The binder covers a patch of helices, loops and strand on the reductase component of p-hydroxyphenylacetate 3-hydroxylase from Pseudomonadota. Arginines dominate one side of this surface, while the other mixes exposed nonpolar side chains with acidic ones. Every structure and outcome described here comes from computation, with nothing measured.

The target sequence is MFEPSPERFRAALGRFATGVTIVTARAADGAPVGLTANSFNSVSLEPPLVLWSLALRSRALPVFESAAHYAIHVLGVTQQALAQRFASRQADRWAGVAWTPNADGVPLLPDCAAVFECRSRSRYVEGDHVILVAEVLRCRHDGTASPLLYHGGRFYTEHPL

The starting antibody Fv is VH: QVQLVESGAEVKKPGSSVKVSCKASGGSSKLYILSWVRQAPGRGLEWMGRFVALGDKTNYAQNFPGRVTITADKSTSTVYMELRSLTSDDTAVYYCARADPGISRSVWGQGTMVTVSS VL: AIRMTQSPSTLSASVGDRVTITCRASQTIDEELAWYQQKPGKAPKLLIYDADELLSGVPSRFSGSGSGTEFTLTISSLQPDDFATYYCQQDYEQLQLTFGQGTRLEIK

Predicted starting complex, target first:
């Protein structure tokens, strides 16, 4: 057992396979904002709560600090390029990306395996991230979608055993 | 156009403490993430710790165990750094630096010279 | 904590020269590296973040490169205003930021 250097800790974390999400909101000026995250988890059924975490140095932090609403999209296998786009340093992540606003004006991405339409509830700064807890106002899923998975720094999908 | 203005130079005796202030003014007065960094004469830069305004969190460098306290007053946009149990090795210029979210944009104070001598 | 080692400690050069300063991390820090310029009596000034991203307003003769453990700062054609001390800084370990020991760039 070794002390958790940043390199060693990231390597160990990478052994935990996750789904892939894109979280979306509107900036104060109305521009769409989105980023890829694999820190999504459930919190509670009653009330319906989810969480994810955001780096304190993220360009998106001011948006999510003030946003009353945002949406979390669970990606299917056909959406690997979208996941890479919203994880990139590309200046205009939204160029050519299809989306429609929901009732709260939040950008919704089509064809996702699941969507959670959220109201910001609470946040907890820990270390170099903030944990963002949200109440789920509306959700939907597509049970026929094969998942986009992330493991060991690479993307996968399910394969029957 | 935001400026970080630090308190004036100090001369201290060994064993005492010093408290340096850093006030954000002009433009945005939000504190965001504000760090303290010191530089002994002729030496390099040494990170001491930070204040995170979002959650009122502080974190300290491991090389100052138990000697540094960082506090803030958001109503005056001011952060304080207190260094205790001073020795001559603590003679340095003490900078505050604010990192704005997004790009690693840094705004630095002018520095506060602290001289520790008997 | 992650140790940052700069080389050389001092560099003498003439106006118009191309100069390169290197920074080595004791472990991988991906691209989480910044370069600062400091002139005597002044606070450090950020030049480059994320290893190769030039801050707005910094002259294009400055560039950064590298990833993992090896990083460089290059000044393509040295100007009189560039004589200063340069520091690298990792922010991969964000609760224990560390700087290189500095490289003093002197006029020959």

Binder residues carry a VH or VL prefix, and unprefixed residues belong to the target. Numbering runs sequentially along each chain. At the start, acidic VL residues pair with R10, R57 and R89, while VH lies against L56, the helix bearing L61, P62 and E65, and the strand bearing V125. Each candidate makes one or more swaps in the parent, the best design so far.

When VL L95->F is modeled, the complex is strongly destabilized. The leucine, in CDR-L3, rests against G127 in a target loop, and with phenylalanine there is no reliable pose. A glycine lets a neighbor come close to the backbone, and a rigid ring may fit that approach poorly.

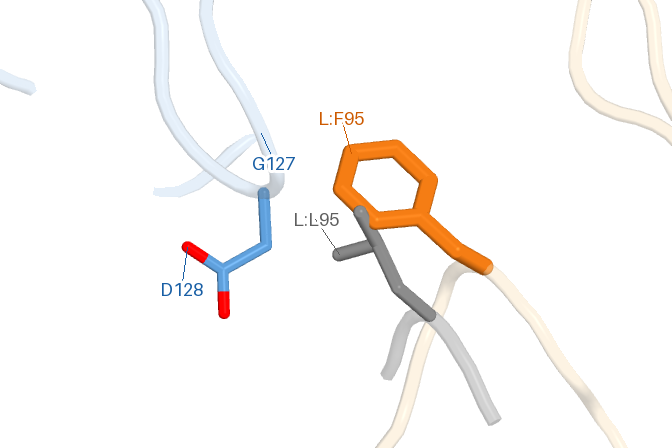
VL L95->F near G127 and D128, with the old side chain in gray, the new one in orange and target residues in blue. Dashes in these pictures mark polar contacts in a single prediction; the text follows the consensus of the predictions, so the two can differ.

Think of VH R50->E with VL Y92->N as a neutral pair for predicted binding. In CDR-H2, VH E50 trades the arginine's hydrogen bond to the G127 backbone for a salt bridge with R57. In CDR-L3, VL N92 still hydrogen-bonds to R10 but gives up the ring's packing on P6 and R10. New hydrogen bonds link VH K57 to V125 and VL D50 to R89. Gains and losses seem to cancel, and the parent stays.

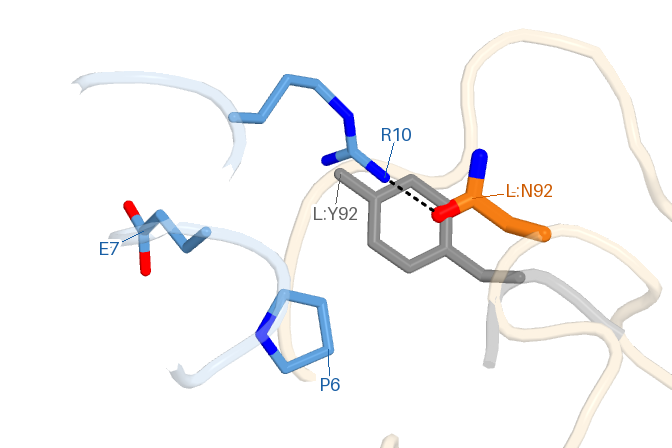
VL Y92->N beside P6, E7 and R10.

With VL L95->Q in place, the binder is predicted to fall far short of the parent. The leucine's contact with G127 gives way to no trustworthy pose. Glutamine is flexible, so rigidity cannot be the whole problem here; its amide may lack a partner where the leucine sat.

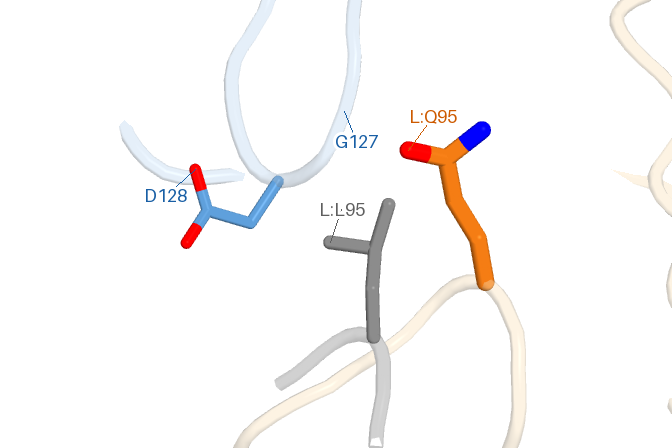
VL L95->Q beside G127 and D128.

Predicted affinity for the VL L95->H variant drops sharply. Again the model cannot place the binder with confidence. Aromatic and polar replacements have both failed, which suggests that, in this parent, the spot against G127 suits leucine's particular shape and nonpolar surface.

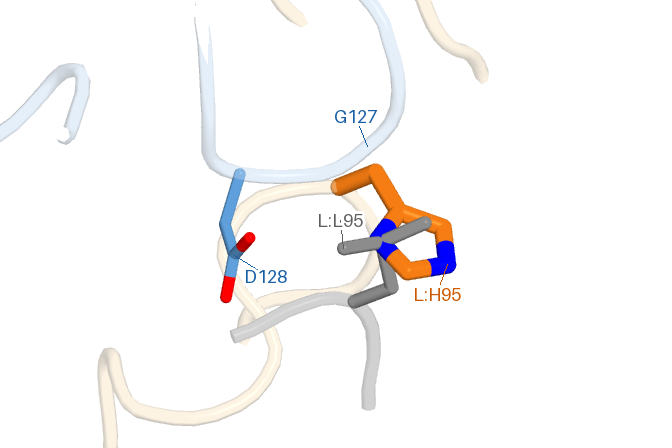
VL L95->H beside G127 and D128.

Carrying VH L31->Y, VL Y92->I and VL E93->I, the binder is expected to attach more firmly. VH L31, in CDR-H1, had no lasting contact, whereas the tyrosine lies across L61, P62 and E65 and hydrogen-bonds to E65. That suits a helix offering both nonpolar surface and a carboxylate. Next door, VH K30 gains a salt bridge with E65.

VL I92 keeps only the packing on R10, and VL I93 grazes R10 and D128, where the glutamate made no regular contact. The VH R50 bond to G127 and the VH K57 salt bridge with E126 disappear. The helix contacts look like the main gain, though the swaps cannot be separated here. This candidate becomes the parent.

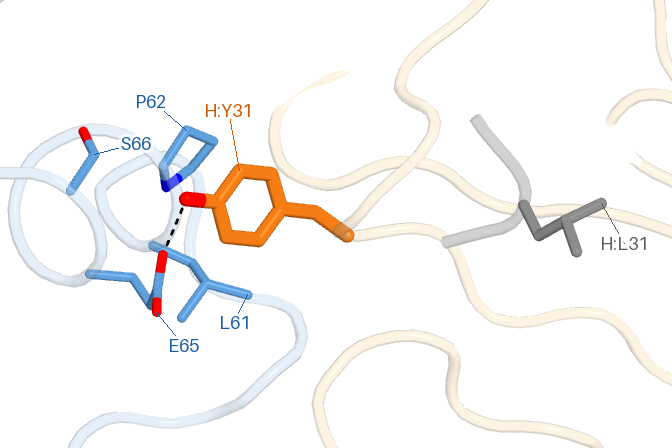
VH L31->Y beside L61, P62, E65 and S66, with the old binder laid onto the new pose.

When VH Y31->A and VL E32->D are modeled together, the complex is severely destabilized. No dependable pose emerges. Alanine removes the ring and hydroxyl that engage the helix, while aspartate shortens the CDR-L1 side chain that pairs with R57. Either could be responsible.

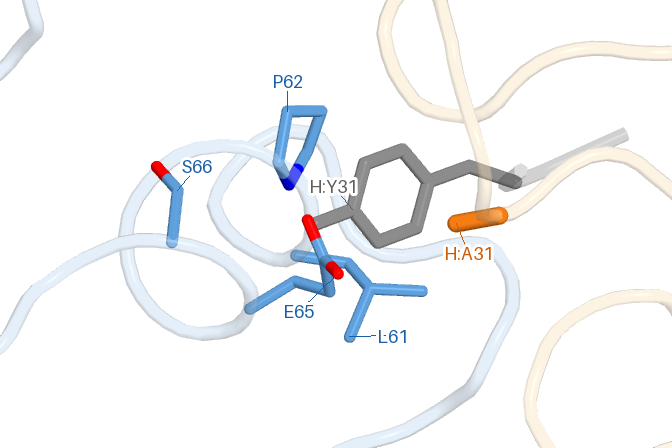
VH Y31->A beside L61, P62, E65 and S66.

Think of VH Y31->F, VL E32->Y and VL I92->L as a predicted downgrade. VH F31 still covers P62 and E65, but it loses L61 and has no hydroxyl to offer E65. VL Y32 packs against R57 in place of a salt bridge, and VL D91 also loses its salt bridge to that arginine. VL L92 leaves R10 and makes a backbone hydrogen bond to R57, while VL Q27 gains a bond to the E7 backbone. The missing hydroxyl is a plausible cost, but it is not isolated, and the parent stays.

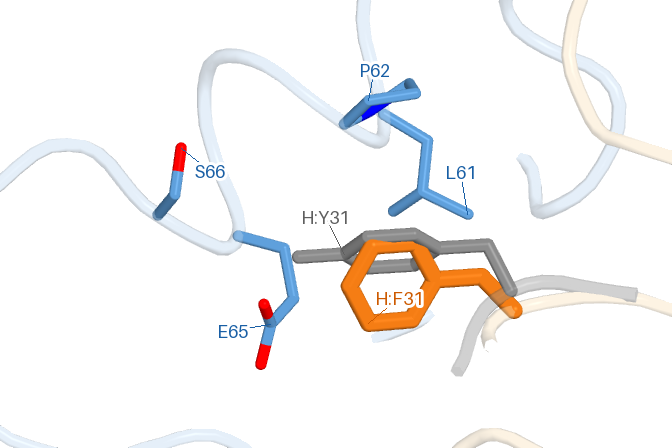
VH Y31->F beside L61, P62, E65 and S66.

With VH L54->V in place, the binder greatly underperforms the parent in the prediction. This CDR-H2 leucine spans helix and strand, touching L61, E65, V125 and V130, and valine yields no credible pose. Valine is shorter and branches next to the backbone, so it probably cannot fill the same space.

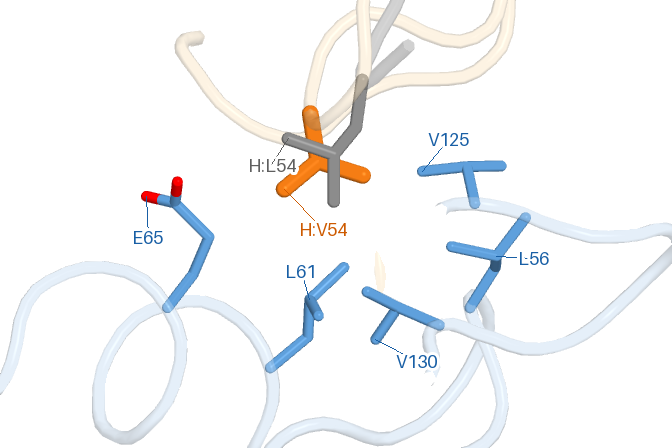
VH L54->V among L56, L61, E65, V125 and V130.

Predicted affinity for the VH Y31->A variant, now on its own, falls steeply. Alanine still touches L61, but P62 and E65 are out of reach. The VH K30 salt bridge with E65 goes too, as does a backbone hydrogen bond from VL D91 to R57. This isolates the tyrosine as important to the parent, and it appears to steady contacts beyond its own.

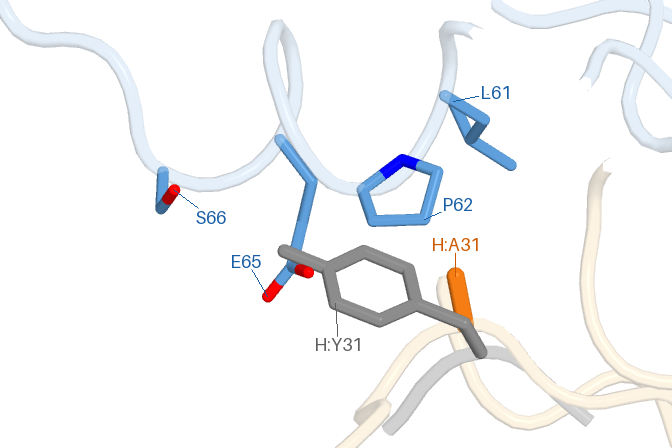
VH Y31->A beside L61, P62, E65 and S66.

Carrying VL D52->G and VL L95->Y, the binder is expected to attach about as firmly as before. VL D52, in CDR-L2, paired with R89 at the start but is idle in this parent, as is the glycine. VL Y95 gives up the leucine's packing on G127 and D128, and the VL D91 backbone bond to R57 is lost. The contacts do not explain why tyrosine is tolerated where phenylalanine was not; the different parent or the accompanying glycine may matter. Neither swap is kept.

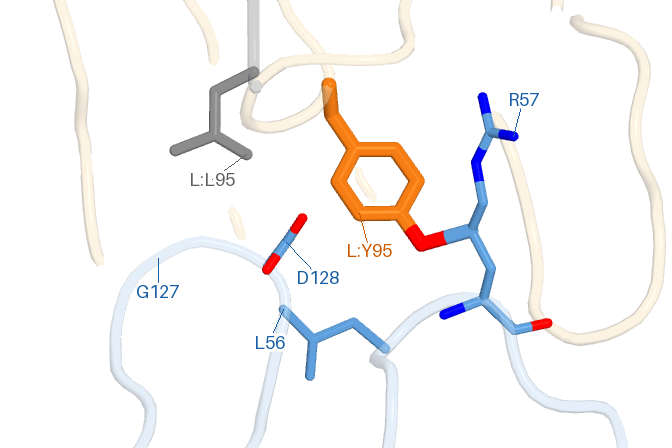
VL L95->Y near L56, R57, G127 and D128.

When VH V52->F, VH L54->I and VL Q27->K are modeled, the complex is heavily destabilized. The pose becomes uncertain. In the parent, VH V52 only brushes L56 and V125, and VL Q27 skims S5, P6 and E7. VH I54 branches early, as valine did, so it may again miss the space between helix and strand, though a bulky VH F52 or charged VL K27 could also be at fault.

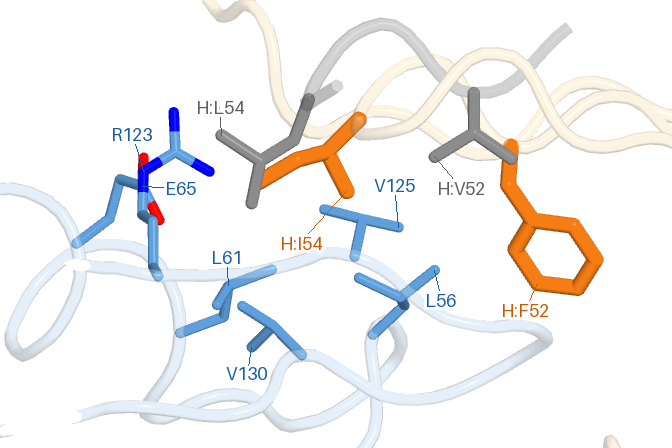
VH L54->I and VH V52->F near L56, L61, E65, R123, V125 and V130.

Think of VH G55->F as a major downgrade to predicted binding. The glycine follows VH L54 in CDR-H2 and makes only glancing contact with V125, yet phenylalanine leaves no convincing pose. The ring may crowd the strand, or the loop may need a backbone conformation that favors glycine.

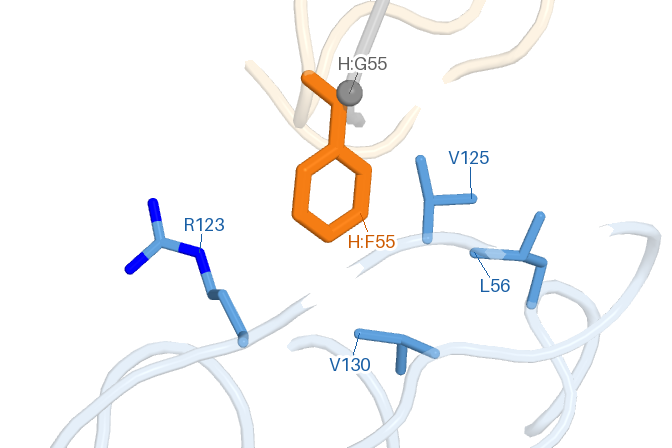
VH G55->F near L56, R123, V125 and V130.

With VL E31->D and VL E32->Y in place, the binder is predicted to outperform the parent. VL E31 had no stable partner, while the shorter aspartate forms a salt bridge with R89, presumably because its charge is better placed. VL Y32 exchanges a salt bridge with R57 for packing, a familiar way for an aromatic ring to meet an arginine. VL L95 slips off D128. Since VL Y32 also appeared in a losing candidate, its own contribution is unclear. Both swaps pass into the new parent.

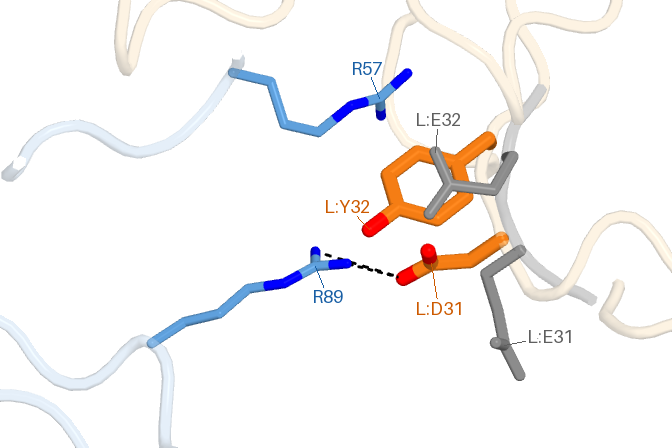
VL E32->Y and VL E31->D beside R57 and R89.

Predicted affinity for the variant with VH Y31->R, VH R50->Y and VL I92->D goes down sharply. It has no reliable pose. In the parent, VH R50 just reaches G127 and VL I92 makes a backbone hydrogen bond to R57. VH R31 could in principle pair with E65, but it would not reproduce the ring lying on L61 and P62. That loss is a likely contributor, although the blame cannot be apportioned.

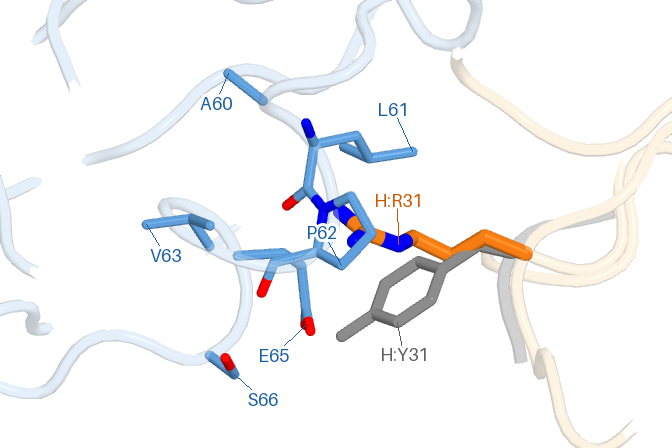
VH Y31->R near L61, P62, E65 and S66, with the variant laid onto the earlier design's pose.

Carrying VH Y31->P and VL I92->Y, the binder is expected to attach less firmly. Proline keeps L61 and P62 but loses E65, and the VH K30 salt bridge goes with it. VL Y92 trades the backbone bond to R57 for its original contacts with P6 and R10, while VL I93 leaves D128. The starting contacts of VH R50 with G127, VH L54 with R123 and VH K57 with E126 also return. Recovering them apparently does not make up for letting go of E65, and the parent stays.

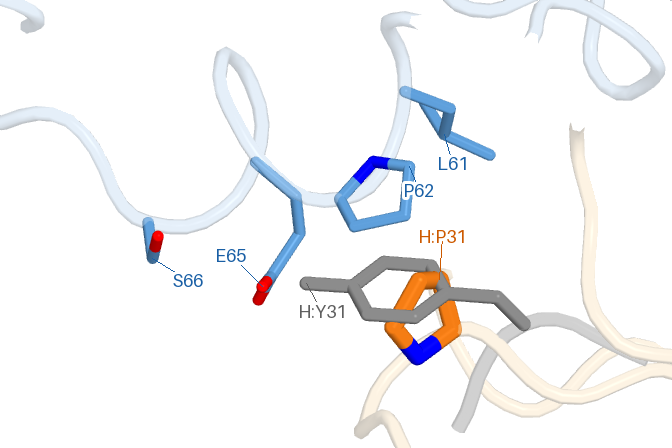
VH Y31->P beside L61, P62, E65 and S66.

When VH P101->L is modeled, the complex is destabilized. The CDR-H3 proline sits on L61 and P62, whereas leucine touches only L61. The neighboring VH G102 loses its backbone-to-backbone hydrogen bond with R57, VH Y31 loses L61, and VL I93 loses D128. New contacts of VH V52 with L56, VL D50 with R59 and VL L95 with G127 do not compensate. Proline probably holds the loop in shape as well as packing on the helix.

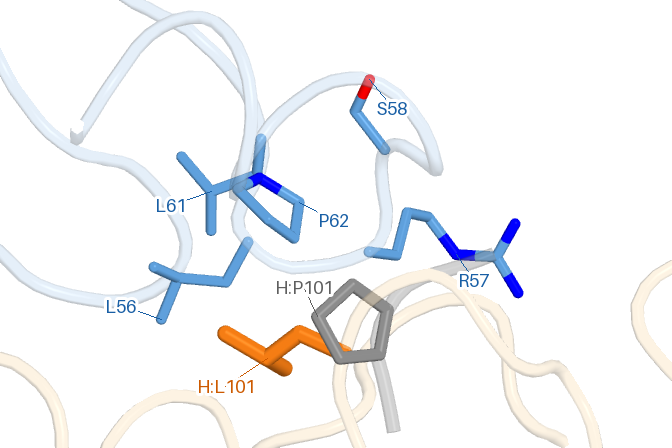
VH P101->L near L56, R57, S58, L61 and P62.

Think of VH R105->F as an upgrade to predicted binding. Neither side chain at this CDR-H3 position makes sustained contact with the target, so the effect looks indirect. VH R50 regains its bond to the G127 backbone, VL D50 pairs with R59 and VL D52 pairs with R89, while VL I93 leaves D128. Removing a positive charge may help against an arginine-rich surface, or the ring may settle the loop; the contacts cannot say which. The swap is kept.

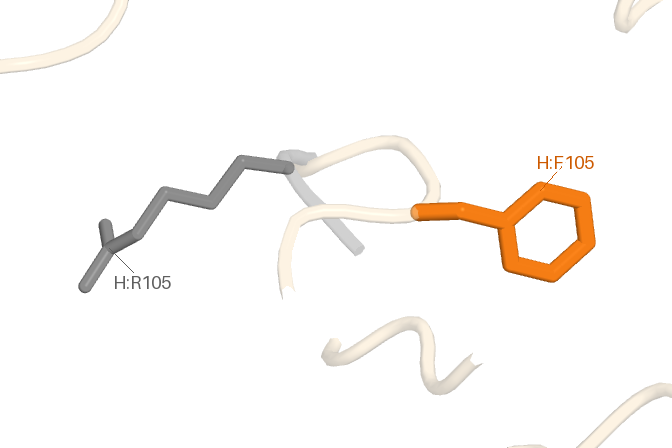
VH R105->F, with the old binder laid onto the new pose and no target residue close enough to draw.

That candidate is the best of the run, with a confidently modeled interface and predicted binding far better than the start. It carries VH L31->Y, VH R105->F, VL E31->D, VL E32->Y, VL Y92->I and VL E93->I.

Its sequence is VH: QVQLVESGAEVKKPGSSVKVSCKASGGSSKYYILSWVRQAPGRGLEWMGRFVALGDKTNYAQNFPGRVTITADKSTSTVYMELRSLTSDDTAVYYCARADPGISFSVWGQGTMVTVSS VL: AIRMTQSPSTLSASVGDRVTITCRASQTIDDYLAWYQQKPGKAPKLLIYDADELLSGVPSRFSGSGSGTEFTLTISSLQPDDFATYYCQQDIIQLQLTFGQGTRLEIK

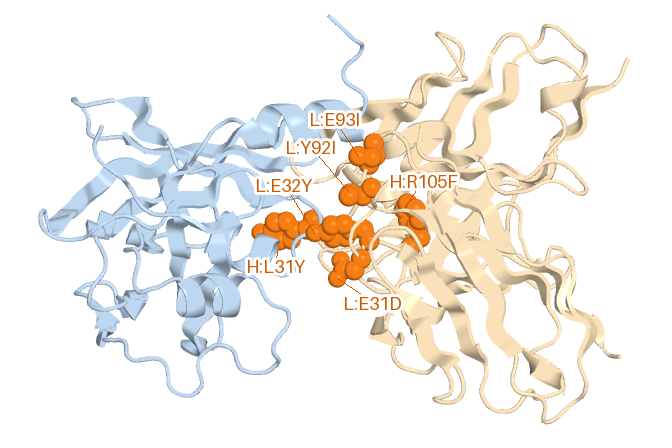
The whole final complex, with the target in pale blue, the binder in pale orange and side chains that differ from the start as orange spheres.

The predictions favor a close hold on the helix at L61, P62 and E65. That means a tyrosine at VH 31 for both packing and hydrogen bonding, a lysine at VH 30 to pair with E65, and a leucine at VH 54 to reach across to V125. Proline at VH 101 packs on the same helix and appears to set up the backbone bond from VH G102 to R57.

Across the basic side, the favored design offers carboxylates: VL D30 for R10, VL D50 for R59, and VL D31, VL D52 and VL E53 for R89. R57 can instead be held by a ring at VL 32, packing from VL Q94 and backbone bonds from VL 91 and VL 92. Just outside the interface, phenylalanine is preferred to arginine at VH 105.

The models argue against giving up the VH 31 tyrosine or the VH 101 proline, shortening VH 54, or adding bulk at VH 55. Leucine remains the safest choice at VL 95, where phenylalanine, glutamine and histidine all fare badly in the starting design and tyrosine brings no predicted gain in a later one.